Tuning a nanobody against a DUF4242 protein

The target is a DUF4242 domain-containing protein from Arenimonas sp. SCN 70-307.

Target sequence: MPQYLIEREIPGAGSMSGEQLRDASRHSNDVLAQLGPEIQWVHSYVAGDKIYCVYNAPSEDLIRSHAEKSGFPANRITPVSAVINPATAK

Starting nanobody: QVQLQESGGGSVQAGGSLTLSCAASGYTKSIVAMGWFRQAPGKENEGVAAIHLYINLTTYADSVKGRFTISRDNAKDTVYLRMNSLKPEDTAIYYCASLRIFVFDEAEVDYWGQGTQVTVSS

A model of the two together, with the target as the first chain:
Amino acid sequence: MPQYLIEREIPGAGSMSGEQLRDASRHSNDVLAQLGPEIQWVHSYVAGDKIYCVYNAPSEDLIRSHAEKSGFPANRITPVSAVINPATAK
Amino acid sequence: QVQLQESGGGSVQAGGSLTLSCAASGYTKSIVAMGWFRQAPGKENEGVAAIHLYINLTTYADSVKGRFTISRDNAKDTVYLRMNSLKPEDTAIYYCASLRIFVFDEAEVDYWGQGTQVTVSS
Repeated sequence: MPQYLIEREIPGAGSMSGEQLRDASRHSNDVLAQLGPEIQWVHSYVAGDKIYCVYNAPSEDLIRSHAEKSGFPANRITPVSAVINPATAK
Repeated sequence: QVQLQESGGGSVQAGGSLTLSCAASGYTKSIVAMGWFRQAPGKENEGVAAIHLYINLTTYADSVKGRFTISRDNAKDTVYLRMNSLKPEDTAIYYCASLRIFVFDEAEVDYWGQGTQVTVSS
């Protein structure tokens, strides 16, 4: 299944409280439940004025549908070519 | 369809306060974010404040931070803009907007209100 990196420009994202992050996560999960099992949220990094999300999905269309239903921007959606880590050296 | 109705505009002395309200009616279940834009005489429309109705995340223009507060009611169909420490530069027509996504971008507005005048005299 293709993997995508989504950049979301959200002013103040890195200053969100734990409660706000919990609410955002719950809201995202509610939207994912509406969209079905073919779109999967892997994790996100919240830093500065952005949220960087990693999703598995068959196409960008489902990622854009999630953005529209959740009300969060999807400023840039990039297919992930590879994931590397220290074990990749083996 | 959605209708947005602003209220609470008017005239006030510099340093004063006003609270604007925006009530959404019609098919409001699709609204996830709302905000306020303003247009001063001879200036471009600018975003003032926005709120994500489901997670209560807010953002403000730099020119109003610390002075303006956006909030919403529990039913998520009315938003408020509390404007404190008003300056003559805040004089504008204030428009309520529903937003498809949580950004300051006129291109993402689904519905506009009719506008309410705020006048701040020195």

The site on the target spans a stretch from E9 to M16, a helix bearing Q20, D23, A24 and H27, and a helical turn from A67 to S70 that runs into the loop G71, F72 and P73. Both chains are numbered sequentially, with no antibody numbering scheme. All structures and binding changes here are computed, not measured. Each mutant is made from the best nanobody so far, the incumbent, and is compared with it.

Problem: What does H52→A do in CDR2?

Solution: It underperforms in silico. H52 hydrogen-bonds to the backbone of target S70 and rests against target H27 and F72. Alanine's side chain cannot make that bond, and no reliable complex is predicted.

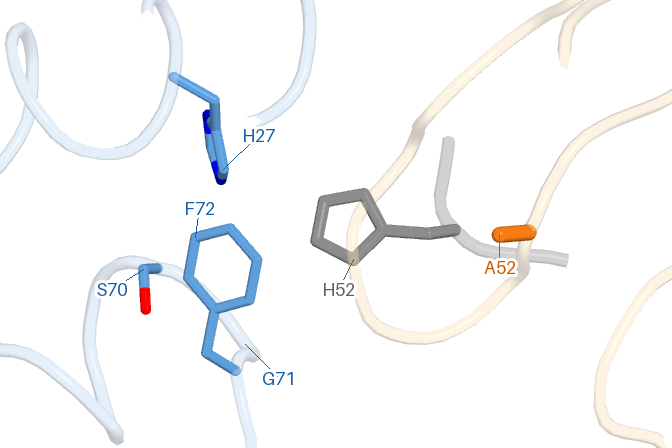
H52→A beside target H27, S70, G71 and F72, with the old side chain gray, the new one orange and target residues blue. Only one of the repeated predictions is pictured each time, with dashes for its possible hydrogen bonds; some don't hold up in repeat predictions, and the text doesn't count them.

Problem: How does Y54→W/I55→L fare in CDR2?

Solution: The pair is predicted to diminish binding. Y54 lies against target H27, and I55 against target D23, A24 and F72. A larger ring or altered branching may fit poorly, but the mutant's placement is uncertain and neither mutation is isolated here.

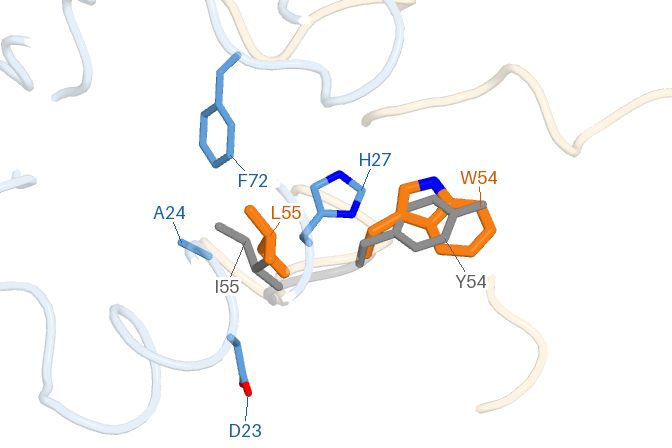
Y54→W/I55→L overlaid on the earlier pose, with target D23, A24, H27 and F72.

Problem: What follows from L57→F/I101→Y, in CDR2 and CDR3?

Solution: This mutant outperforms the start in silico and becomes the incumbent. Where leucine met only target M16, F57 also reaches G12 and Q20. Y101 keeps isoleucine's contacts with target G71, F72 and P73 and adds A67 and E68. Both rings cover more surface, which plausibly helps, though their shares cannot be separated.

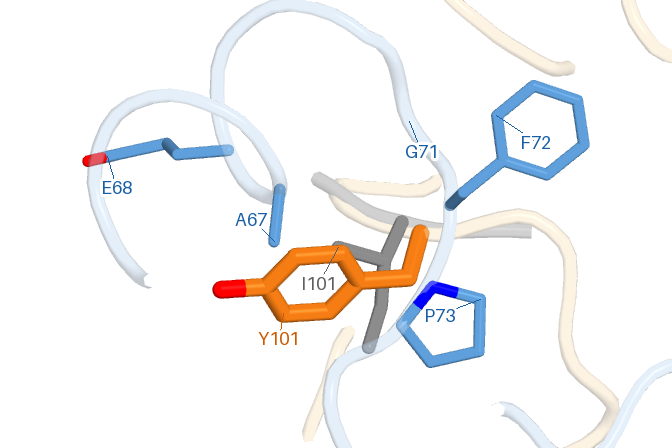
I101→Y with target A67, E68, G71, F72 and P73.

Problem: What is the effect of F57→I/F102→Y?

Solution: Predicted binding is about the same, so the incumbent stays. I57 retains target M16 but gives up G12 and Q20. In CDR3, Y102 behaves like F102, touching target I10 and forming a backbone-to-backbone hydrogen bond with target G71.

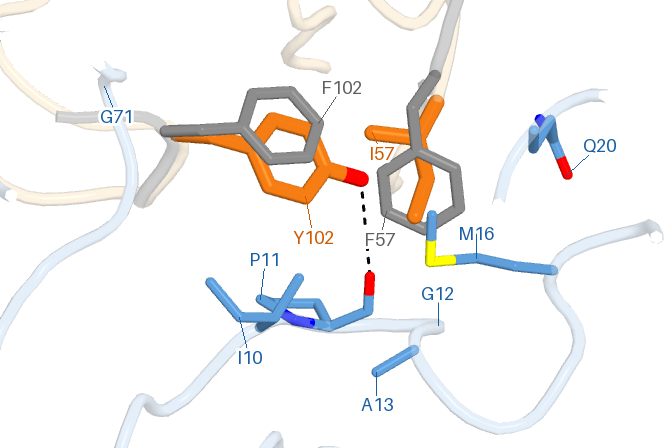
F57→I/F102→Y with target I10, G12, M16, Q20 and G71.

Problem: What happens when Y101→F removes a hydroxyl?

Solution: The mutant underperforms in silico. Y101 spans target A67, E68 and G71 to P73, whereas the phenylalanine version cannot be placed reliably. The hydroxyl may suit the polar surroundings of target E68, although no specific hydrogen bond is identified.

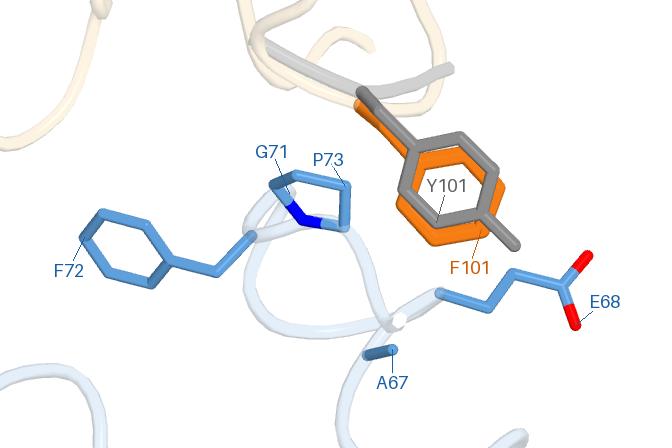
Y101→F overlaid on the earlier pose, with target A67, E68 and G71 to P73.

Problem: How does F57→I do alone?

Solution: It is predicted to diminish binding sharply. The ring covering target G12, M16 and Q20 is gone, and no dependable binding geometry emerges. The contacts do not explain why the same mutation is tolerated alongside F102→Y.

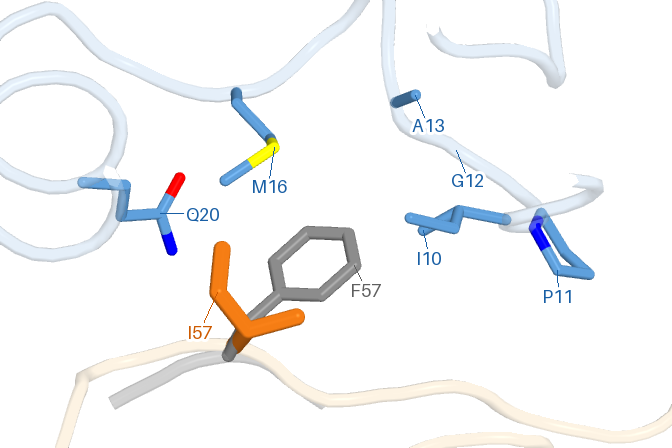
F57→I overlaid on the earlier pose, near target G12, M16 and Q20.

Problem: What comes of N56→F/F102→Y?

Solution: It underperforms by a wide margin in silico, leaving the complex ill defined. In the incumbent, N56 of CDR2 only grazes target Q20, while F102 engages target I10 and G71. Since Y102 is tolerated with I57, suspicion falls on the bulky, nonpolar F56, without proof.

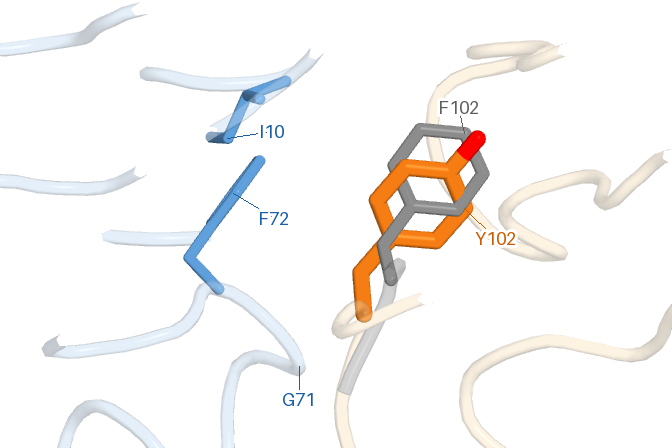
F102→Y overlaid on the earlier pose, with target I10, G71 and F72.

Problem: How does I55→V/F102→Y compare?

Solution: It is roughly level in silico and is not kept. V55 trades target H27 for Q20 while holding D23, A24 and F72. Y102 preserves the old contacts and adds target F72, and binder H52 gains target G71. Extra contacts need not mean stronger predicted binding.

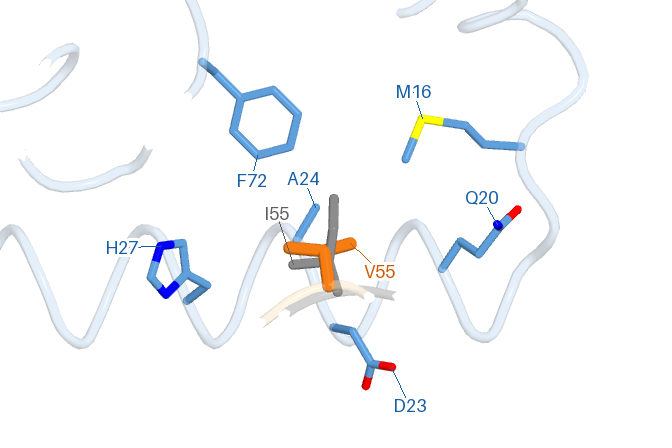
I55→V with target Q20, D23, A24, H27 and F72.

Problem: What does Y101→F/V103→I do in CDR3?

Solution: It is predicted to diminish binding greatly. Y101 and V103 both lean on target P73, and the mutant has no trustworthy pose. The drop exceeds that of Y101→F alone, hinting that isoleucine adds a cost of its own.

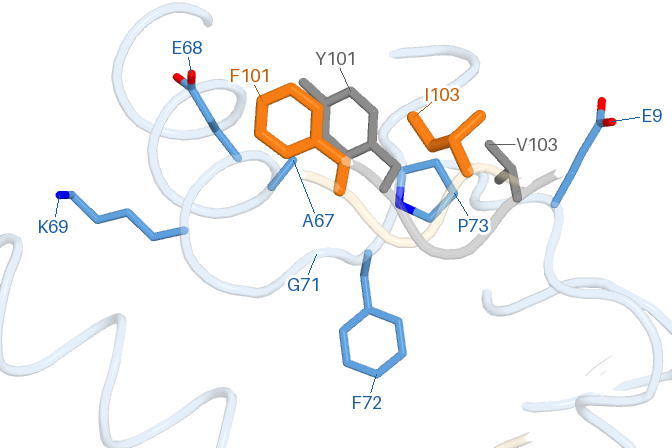
Y101→F/V103→I overlaid on the earlier pose, near target E9, A67, E68 and P73.

Problem: What about F57→V?

Solution: Valine underperforms heavily in silico. Its contacts cannot be assigned with confidence, but it is probably too short to bridge target G12, M16 and Q20 as phenylalanine does.

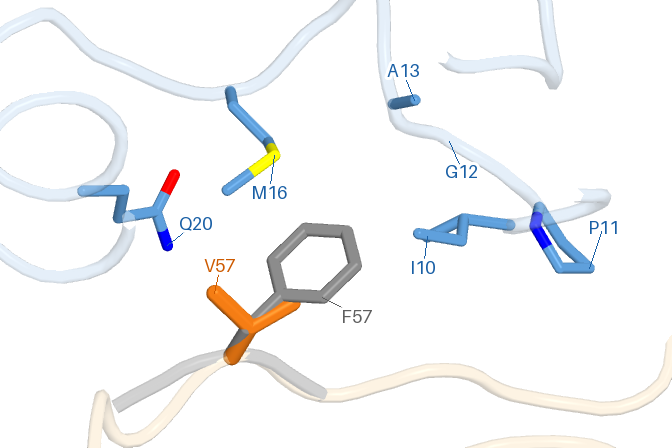
F57→V overlaid on the earlier pose, near target G12, M16 and Q20.

Problem: Where does H52→T/V103→F land?

Solution: It underperforms severely in silico, with no clear docking arrangement. Threonine may be too short to replace the bond from H52 to the backbone of target S70, and phenylalanine may crowd the spot where V103 meets target P73. Either or both could be responsible.

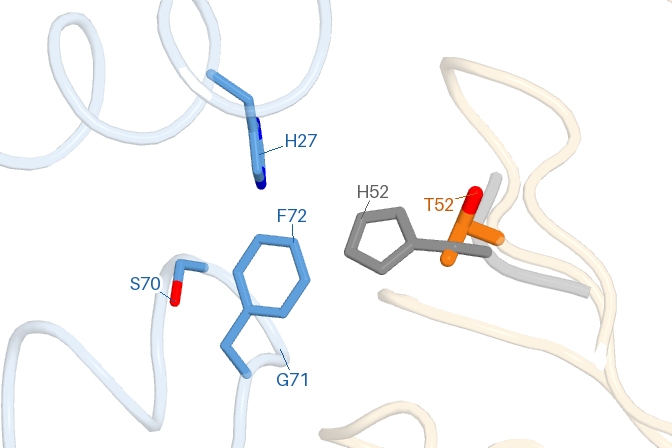
H52→T overlaid on the earlier pose, with target H27, S70, G71 and F72.

Problem: What results from N56→Q/F102→Y?

Solution: Predicted binding is greatly diminished. N56 brushes target Q20 and F102 meets target I10 and G71, but their replacements cannot be positioned reliably. Glutamine stays polar, so together with the F56 mutant this suggests that position 56 resists enlargement, though both also carry Y102.

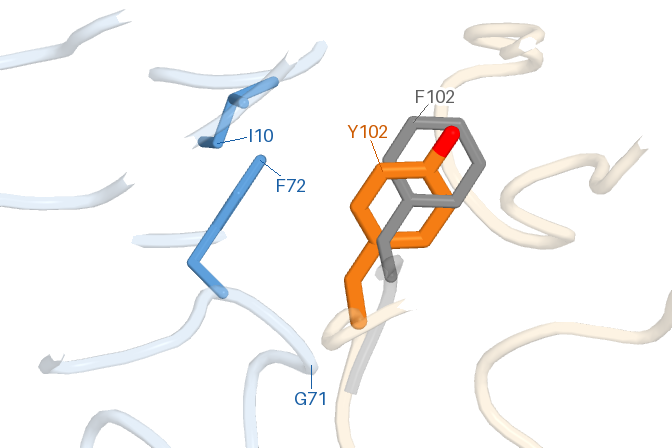
F102→Y superposed on the earlier pose, beside target I10, G71 and F72.

Problem: How does I55→L fare by itself?

Solution: It is predicted to diminish binding steeply. I55 nestles among target D23, A24, H27 and F72, while the leucine mutant finds no convincing fit. The two residues are equal in size, so branching close to the backbone seems to matter.

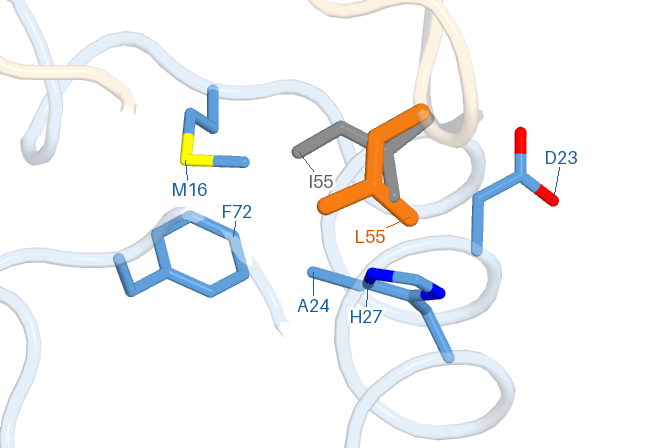
I55→L overlaid on the earlier pose, with target D23, A24, H27 and F72.

Problem: What is the effect of V103→P/D110→K in CDR3?

Solution: The pair is predicted to boost binding greatly and is carried forward. Position 103 shifts from target P73 to target P11, and binder R100 now lies against target E68. Neither D110 nor K110 makes a lasting target contact. Proline may stiffen the loop in a useful shape, and the charge reversal may favor approach to the acidic target E68, but neither mutation is tested alone.

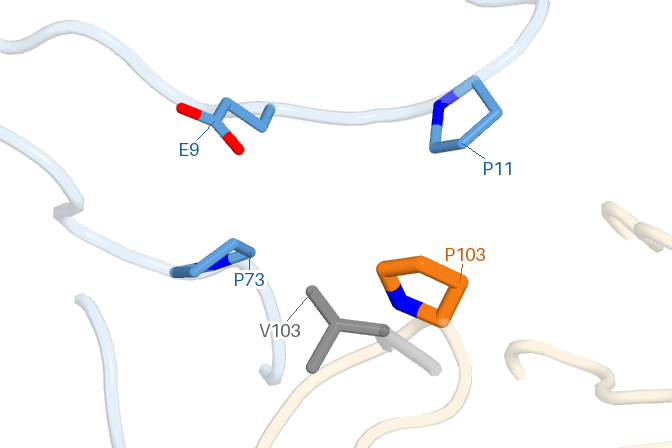
V103→P with target E9, P11 and P73.

Problem: What does I55→V do in this background?

Solution: It outperforms the incumbent in silico and replaces it. V55 keeps target A24 and F72 and exchanges D23 for Q20. Valine retains isoleucine's branching with less bulk, which may sit better against the helix. Its earlier neutral showing involves both Y102 and a different incumbent, so either could account for the difference.

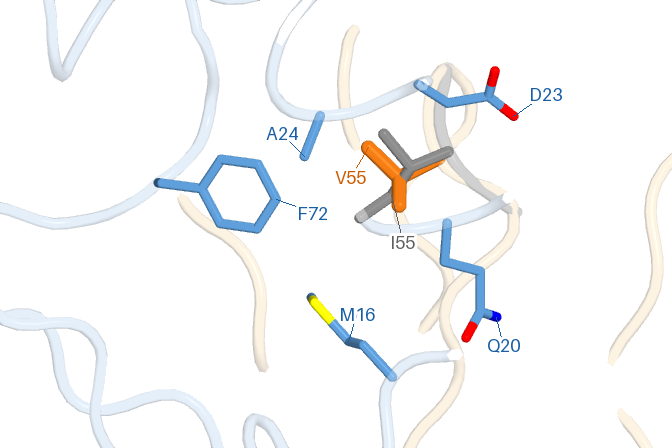
I55→V with target M16, Q20, D23, A24 and F72.

Problem: How does F102→V compare?

Solution: It underperforms markedly in silico. The backbone hydrogen bond to target G71 survives, but contact with target I10 disappears, and V32 in the binder's CDR1 loses target S70. Position 102 apparently also needs a side chain long enough to reach that hydrophobic isoleucine.

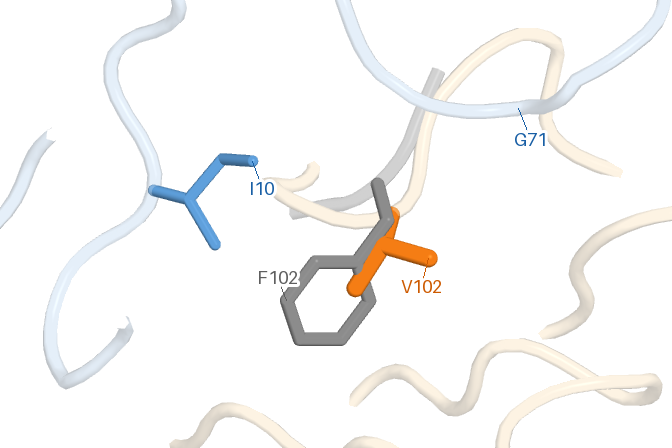
F102→V with target I10 and G71.

Problem: What happens with L53→S/F102→Y?

Solution: Binding is predicted to diminish substantially. Position 53 in CDR2 has no persistent target contact before or after. Y102 leaves target I10 and moves its backbone bond from G71 to K69, while still touching G71. Binder V32, V55 and F57 lose target S70, Q20 and G12, respectively. Since Y102 keeps its place in the neutral mutants, L53 may support the interface indirectly, but this is not isolated.

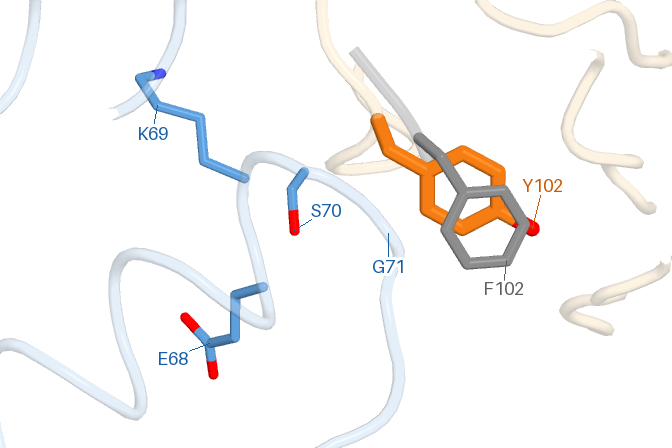
F102→Y with the old binder overlaid on the new pose, beside target E68 to G71.

Problem: What follows from Y101→R?

Solution: Arginine strongly underperforms in silico. It merely skims target A67, G71 and F72, where tyrosine lies firmly on these and on E68 and P73. Binder R100 loses its packing and salt bridge with target E68, and V55 slips from target Q20 to D23. A flexible, charged chain seems a poor substitute for a flat ring, even near an acidic residue.

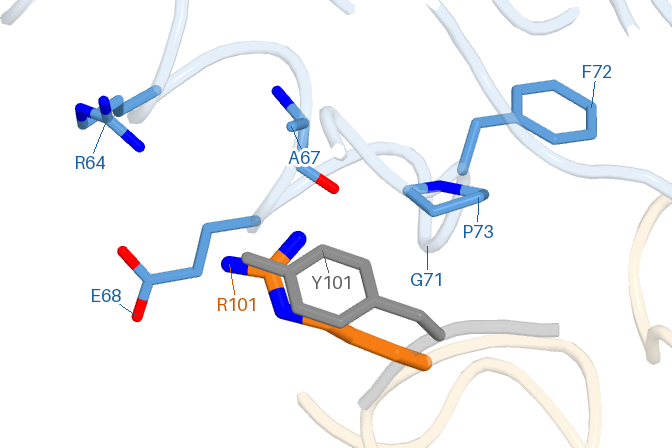
Y101→R with target R64, A67, E68 and G71 to P73.

Problem: How does H52→L/P103→W fare?

Solution: It is predicted to diminish binding by a large amount. L52 touches target G71 and F72 but lacks histidine's hydrogen bond to S70. W103 keeps target P11 and adds E9, yet gives up proline's rigidity. Either loss could outweigh the added packing.

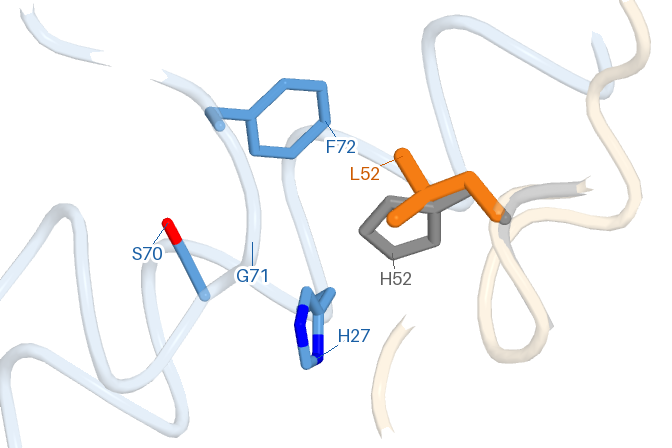
H52→L with target H27, S70, G71 and F72.

The best design overall carries I55→V/L57→F/I101→Y/V103→P/D110→K. It far outperforms the start in silico, and its interface is predicted with confidence.

Final nanobody: QVQLQESGGGSVQAGGSLTLSCAASGYTKSIVAMGWFRQAPGKENEGVAAIHLYVNFTTYADSVKGRFTISRDNAKDTVYLRMNSLKPEDTAIYYCASLRYFPFDEAEVKYWGQGTQVTVSS

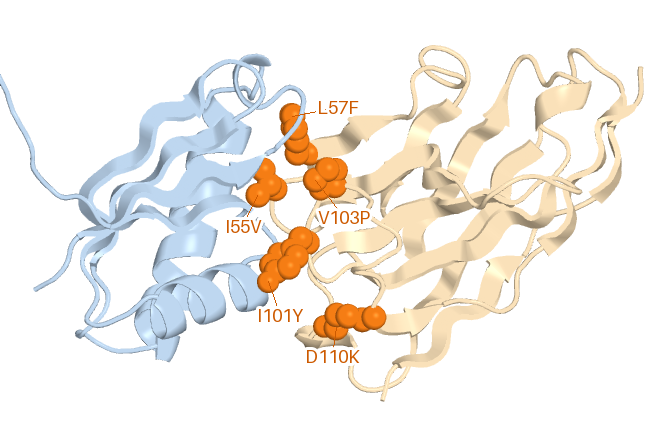
The final complex, with the target pale blue, the binder pale orange and side chains that differ from the start as orange spheres.

In CDR3, the predictions favor tyrosine at 101, spread over target A67, E68 and G71 to P73, and phenylalanine at 102, reaching target I10 while its backbone bonds to target G71. Beside them, R100 forms a salt bridge with target E68. Proline at 103, against target P11, is favored together with lysine at 110.

In CDR2, they favor histidine at 52 for its bond to the backbone of target S70, a small beta-branched residue at 55 against target A24 and F72, and phenylalanine at 57 over target I10, G12 and M16. The retained Y54 rests on target H27, the N56 backbone bonds to target Q20, and V32 from CDR1 meets target S70 and G71.

The predictions argue against alanine at 52, leucine at 55, a lone swap to isoleucine or valine at 57, phenylalanine or arginine at 101, and valine at 102. Other replacements at 52, serine at 53 and larger residues at 56 or 103 also look unfavorable, though that evidence comes only from paired mutations.